Biochemist: The target is a type II toxin-antitoxin system VapC family toxin from Candidatus Pacearchaeota archaeon: MLIDANIFLEVLLQQNKSEQCKKFLREVLERKKLAFISSFTIDSIILSMTRCNIKNEKIRAFIFSLSKYKGLRIYQVSIKDRINALELMEKYSLDYEDSITLQSAFSLKCAQIISFDKHFDKVSEIKREVP

The starting nanobody, numbered sequentially, is: QVQLVESGGGLVQAGGSLRLSCTASGYDFLLIQMAWYRQAPGKERELVAAIKINGKTKYADSVKGRFTISRDNTKNTVSLQMDSLKPEDTAVYYCNAKGLDLLSLPDHDFWGQGTQVTVSS

Here is the predicted structure of the unmutated complex.
Amino acid sequence: MLIDANIFLEVLLQQNKSEQCKKFLREVLERKKLAFISSFTIDSIILSMTRCNIKNEKIRAFIFSLSKYKGLRIYQVSIKDRINALELMEKYSLDYEDSITLQSAFSLKCAQIISFDKHFDKVSEIKREVP
Amino acid sequence: QVQLVESGGGLVQAGGSLRLSCTASGYDFLLIQMAWYRQAPGKERELVAAIKINGKTKYADSVKGRFTISRDNTKNTVSLQMDSLKPEDTAVYYCNAKGLDLLSLPDHDFWGQGTQVTVSS
Repeated sequence: MLIDANIFLEVLLQQNKSEQCKKFLREVLERKKLAFISSFTIDSIILSMTRCNIKNEKIRAFIFSLSKYKGLRIYQVSIKDRINALELMEKYSLDYEDSITLQSAFSLKCAQIISFDKHFDKVSEIKREVP
Repeated sequence: QVQLVESGGGLVQAGGSLRLSCTASGYDFLLIQMAWYRQAPGKERELVAAIKINGKTKYADSVKGRFTISRDNTKNTVSLQMDSLKPEDTAVYYCNAKGLDLLSLPDHDFWGQGTQVTVSS
């Protein structure tokens, strides 16, 4: 399963669904669940944190914390992924961020994207799940 | 551990203004929410205002339009501007912070010692 940015942002910014996201992320932290995060998604989270004026020392602590997630693996988004994502933008009428997330799921052969973004529901090749 | 230091309390006449300030120190936690609570004699502690790290706010109905909460994430400060003060606002005001442990994801509540606000008729 591939984790979208909004799962982490619910916790980091204490959004309405923060507690269910914490429960899911603790399961990944403890290797009770196995998941991927793309390099693009990590940068998307970092940009959101900078827009909230979160200090670099706290952002550094977040990035370091990902190395402690025993069930999490990082997928490095390729140039080919970026080119293919443009085709997905057109095919599914998705924005670029959603399209690169979808392309990453295809490259990983993940059947599931964990996200609150209902735009993924248009894609029959994957199942969107919530925590 | 997070330490919270409040300032700005005091005695003021009804209709006046005060500004409370609270500075957090603690480098192991992300302060995902900061808040002001108050407790009047013989009453339970109640939320006055809260502000999340993304700037979203929440107010008790009794203070809406009169009080303004703000935070500065670069200084780890939260402030409460209290305008049009009423005798009913008399209480000890407590700074609260919710800290997320980024390494294990539990959150923790931290409390200041409180600052007295007294509004005279």

Structural biologist: None of these binders has been made or tested, so every structure and outcome is a prediction.

Biochemist: Assume L30E is introduced in CDR1. Is binding predicted to drop?

Structural biologist: Yes, sharply, and no reliable pose emerges. Leu30 packs against the target's Leu12, Ile54 and Lys58, a largely greasy patch where burying a charge is probably costly.

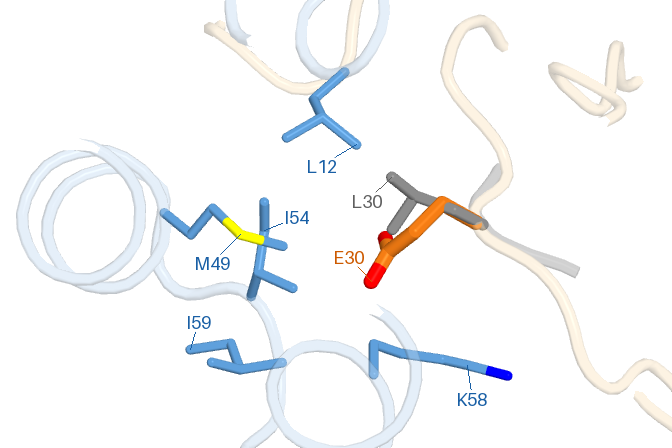
L30E on the parent's pose near target Leu12, Ile54 and Lys58, with old side chain gray, new orange and target residues blue. Each close-up shows one of several predicted models, with close polar atoms joined by dashes; a bond that most other predictions lack is treated as absent in the text.

Biochemist: Would D107E, in CDR3, bind better or worse than the parent sequence?

Structural biologist: Neither; it's predicted to be about the same. Both acids form a salt bridge with target Lys22 while sitting near the like-charged Glu19. We keep aspartate.

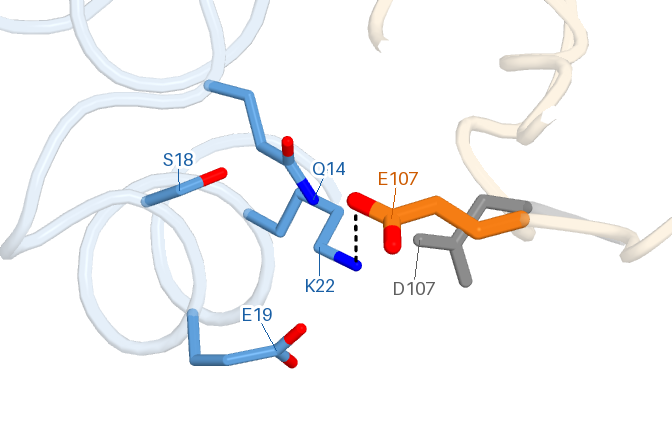
D107E beside target Glu19 and Lys22.

Biochemist: How does Q33G, in CDR1, affect the bound state?

Structural biologist: It's essentially unaltered in the model. Glutamine and glycine both only graze target Gln14, so there seems little to lose. The parent stays.

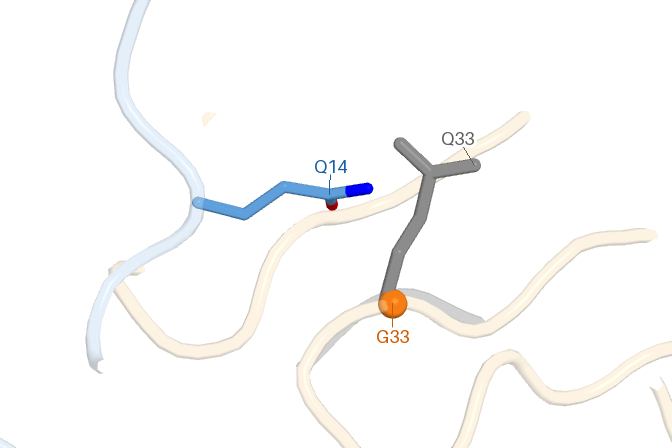
Q33G beside target Gln14.

Biochemist: Suppose we introduce L105E in CDR3. Does predicted binding drop?

Structural biologist: Yes, steeply, leaving no trustworthy pose. Leu105 lies against target Leu25 and Arg26, with a backbone hydrogen bond to the arginine. Despite that positive neighbour, the site appears to want nonpolar packing.

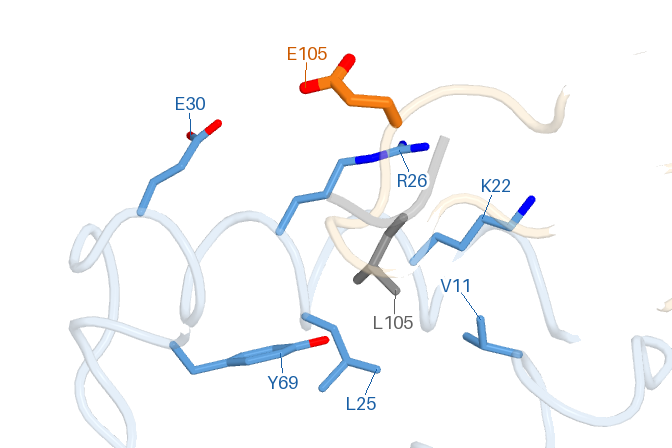
L105E on the parent's pose near target Leu25 and Arg26.

Biochemist: Would N54L/L100I/L105E/P106D bind better or worse than the parent?

Structural biologist: Far worse, by prediction, with no dependable pose. The binder's Asn54 and Pro106 hardly meet the target, whereas Leu100 packs on target Val11 and Leu12. L105E is already damaging alone, so we can't judge the others.

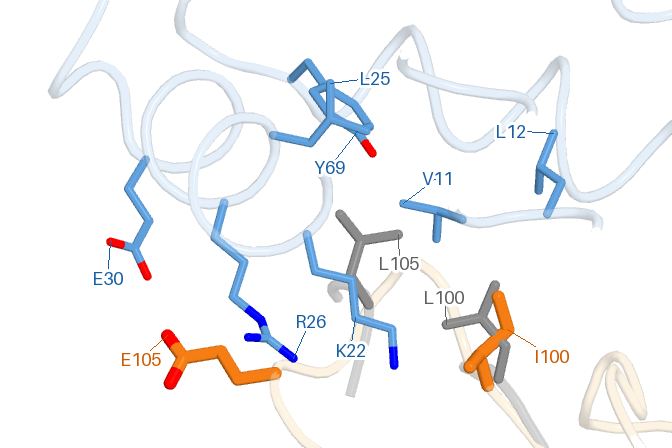
L105E and L100I on the parent's pose near target Val11, Leu12, Leu25 and Arg26.

Biochemist: What does Q33R do to the bound state?

Structural biologist: It's predicted to stabilise it. Arginine packs against target Gln14, which glutamine only brushes, so its longer reach may help, although the binder's Leu102 loses a backbone hydrogen bond to target Ser65. This becomes the parent sequence.

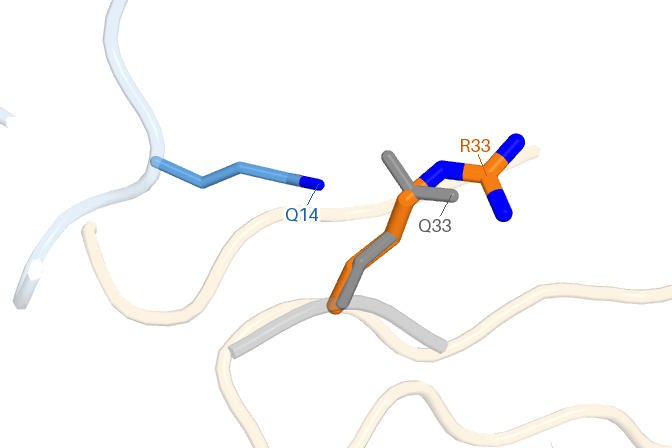
Q33R beside target Gln14.

Biochemist: Assume D107F comes next. Is binding expected to drop?

Structural biologist: Yes. The ring packs against target Val11, Glu19 and Lys22, but the salt bridge to Lys22 goes. Since glutamate is tolerated here, the charge seems worth more than the added packing.

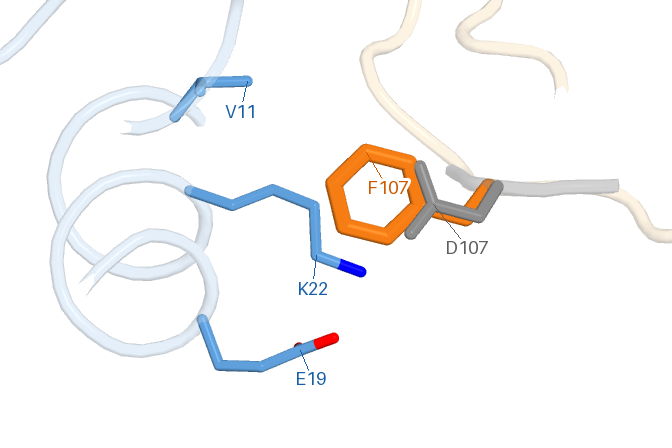
D107F among target Val11, Glu19 and Lys22.

Biochemist: Would S104F, in CDR3, bind better or worse than the parent?

Structural biologist: Better, the prediction says. Serine only skims target Arg26 and Leu29, whereas phenylalanine settles against Phe8, Val11, Leu12 and Phe62. Covering that hydrophobic cluster plausibly explains the gain, though neighbouring contacts shift too. We carry it forward.

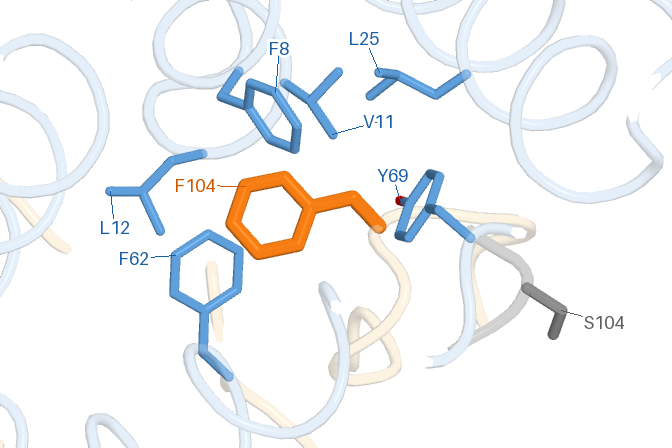
S104F, with the old binder on the new pose, near target Phe8, Val11, Leu12 and Phe62.

Biochemist: How would you characterise the effect of F29L/L102Q/L105F/D107F on the bound state?

Structural biologist: It's strongly destabilised in the model, with no credible pose. In the parent, these positions supply backbone hydrogen bonds to target Lys58 and Ser65, packing on Leu25 and Arg26, and the Lys22 salt bridge. D107F hurts alone, but the others' share is unknown.

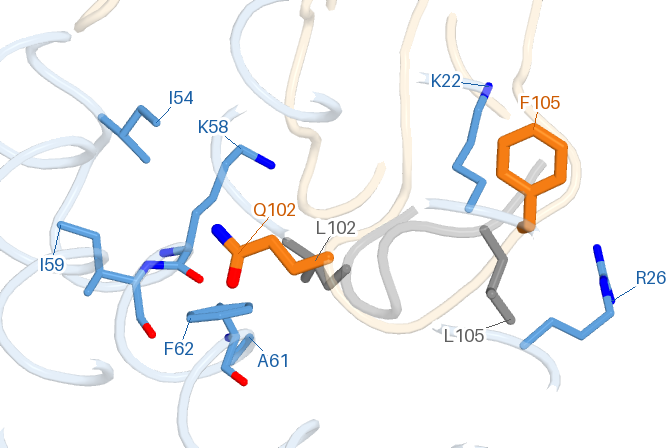
L105F and L102Q on the parent's pose near target Arg26, Ala61 and Phe62.

Biochemist: If we introduce I32W in CDR1, is binding predicted to fall?

Structural biologist: Yes, a long way, and no pose is convincing. Ile32 fits against target Leu12 and Gln14, where tryptophan is probably too bulky.

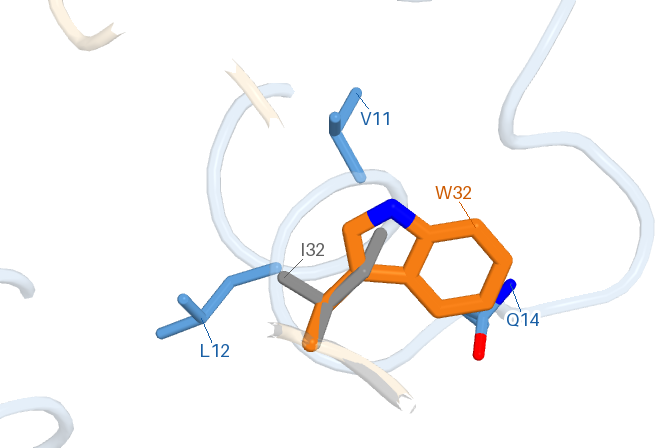
I32W on the parent's pose near target Val11, Leu12 and Gln14.

Biochemist: Would L105E bind better or worse than the current parent, which carries Arg33 and Phe104?

Structural biologist: Worse, according to the model, though this time a pose survives. Glutamate gives up leucine's packing on target Leu25 and Arg26, only grazing the arginine and forming no salt bridge. The binder's Phe104 picks up Leu25, perhaps cushioning the loss.

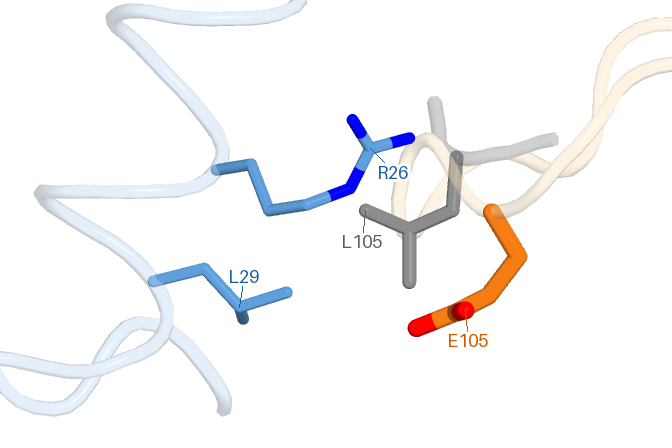
L105E, with the old binder on the new pose, near target Arg26 and Leu29.

Biochemist: What is the impact of I53K/L100P/L102F/L103K on the bound state?

Structural biologist: Severe predicted destabilisation, without a reliable pose. In the parent, CDR2's Ile53 packs on target Leu12, Cys52 and Ile54, Leu100 on Val11, and Leu103 on Ser65 and Tyr69. Lysines may suit those spots poorly, and proline could distort CDR3, but no single cause is isolated.

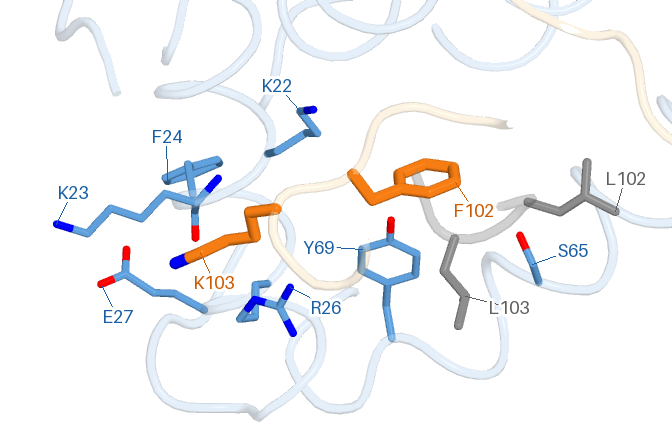
L103K and L102F on the parent's pose near target Arg26, Ser65 and Tyr69.

Biochemist: Assume R33L/L100I/L103F/F104Y is introduced. Does predicted binding drop?

Structural biologist: It does. Leu33 loses target Gln14, Ile100 only brushes Val11, and Phe103 lies against target Phe64, Ser65 and Lys68. Tyr104 leaves the hydrophobic cluster, making a backbone hydrogen bond to target Arg26 instead. Both earlier gains are replaced at once, so blame is hard to assign.

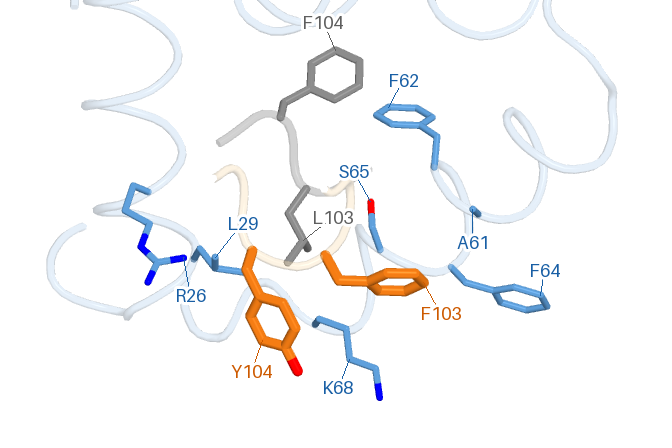
L103F and F104Y near target Arg26, Phe64, Ser65 and Lys68.

Biochemist: Would I32V/N54T/L103D/P106E bind better or worse than the parent?

Structural biologist: Better, by prediction, and it becomes the parent sequence. Asp103 trades leucine's contacts with target Ser65 and Tyr69 for a salt bridge with Lys68. Val32 keeps target Gln14 but releases Leu12, Thr54 packs on Leu13 as asparagine does, and Glu106 makes no lasting contact. The salt bridge is an attractive explanation, but the four mutations arrive together.

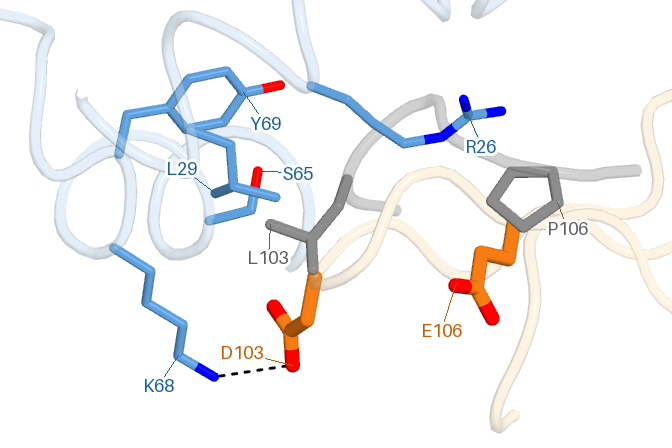
L103D and P106E near target Arg26, Ser65, Lys68 and Tyr69.

Biochemist: How does L30F/V32P/L100V/L102F affect the bound state?

Structural biologist: It's greatly destabilised in the model. Phe30 adds target Met49 and Phe62, Pro32 adds Leu12, and Phe102 shifts from Ala61 and Phe62 into the cluster around Phe8. Val100 loses most of leucine's packing on target Val11 and Leu12. With so much new packing, the contacts don't readily explain the drop.

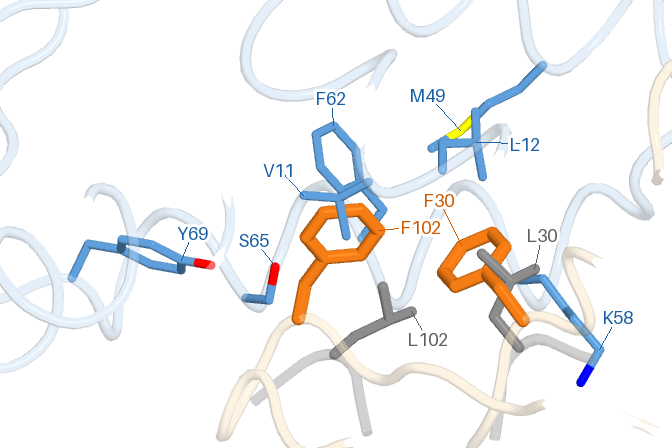
L102F and L30F near target Val11, Leu12, Met49 and Phe62.

Biochemist: Suppose L30F is introduced alone. Is binding predicted to drop?

Structural biologist: Yes, though less than in that combination. The ring retains target Leu12, Ile54 and Lys58 and adds Met49. It may fit the space less comfortably than leucine; touching more residues needn't mean fitting better.

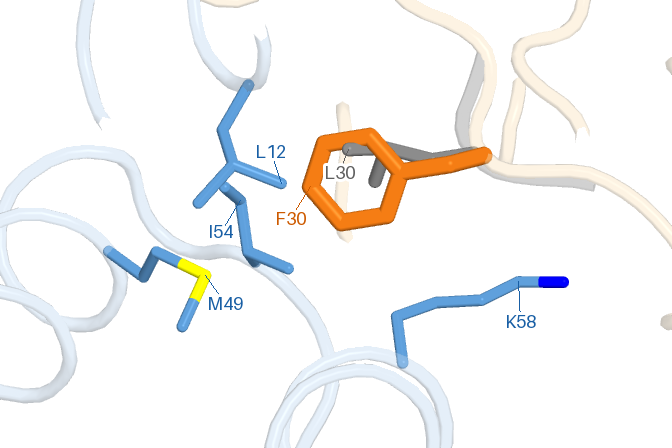
L30F among target Leu12, Met49, Ile54 and Lys58.

Biochemist: Would L30A bind better or worse than the parent?

Structural biologist: Far worse in the prediction. Alanine holds none of leucine's contacts, and packing also disappears between binder Leu102 and target Phe62, and between binder Asp103 and target Lys68. Taken with glutamate and phenylalanine, this suggests a site wanting a nonpolar side chain of leucine's size.

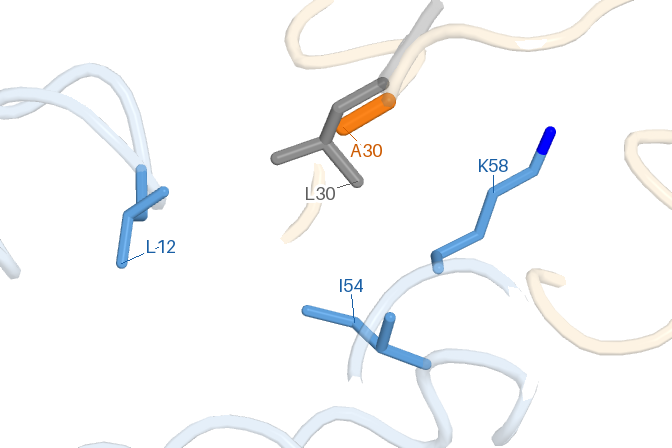
L30A near target Leu12, Ile54 and Lys58.

Biochemist: What does I53V do to the bound state?

Structural biologist: Its computed stability is about unchanged. Valine packs against target Leu13 and Ile54 just as isoleucine does, so the extra carbon seems dispensable. The parent stays.

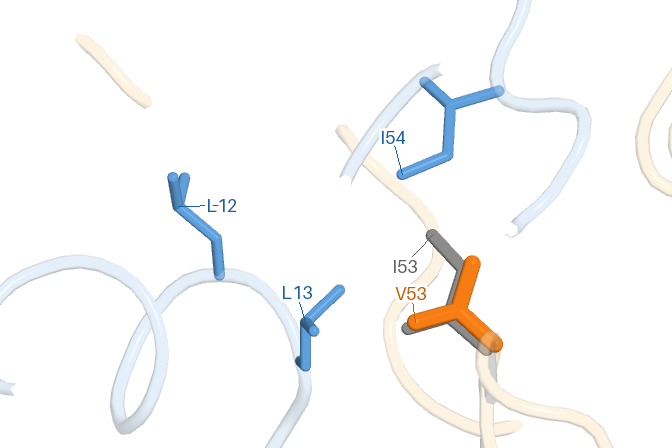
I53V near target Leu12, Leu13 and Ile54.

Biochemist: Which design comes out best overall?

Structural biologist: The one carrying I32V/Q33R/N54T/L103D/S104F/P106E. It's predicted to bind far better than the start, with moderate confidence in the interface. Its sequence is: QVQLVESGGGLVQAGGSLRLSCTASGYDFLLVRMAWYRQAPGKERELVAAIKITGKTKYADSVKGRFTISRDNTKNTVSLQMDSLKPEDTAVYYCNAKGLDLDFLEDHDFWGQGTQVTVSS

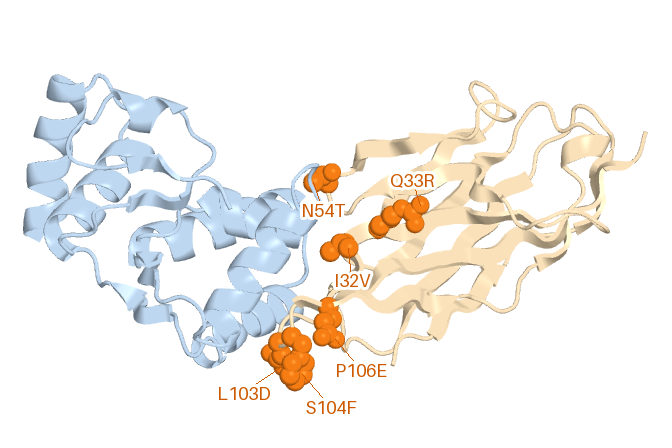
The final complex, with the target pale blue, the binder pale orange and side chains differing from the start as orange spheres.

Biochemist: So what does this target want from a binder?

Structural biologist: The predictions favour well-fitted nonpolar side chains with acids near the target's lysines. Leu30 is the clearest requirement, against target Leu12, Ile54 and Lys58, and Leu105 matters against Leu25 and Arg26. Leu100 and Leu102 cover the target's Val11, Leu12, Ala61 and Phe62, though neither is varied alone. Isoleucine or valine serves at binder position 53, and either is plausible at 32.

Either acid at 107 pairs with target Lys22, and Asp103 pairs with Lys68, although its individual benefit is unproven. Arg33 and Phe104 each improve predicted binding when introduced, but neither is among the final model's main contacts, so their structural roles are less certain.

Avoid glutamate at 30 or 105, shrinking or enlarging Leu30, tryptophan at 32, and trading the acid at 107 for an aromatic ring.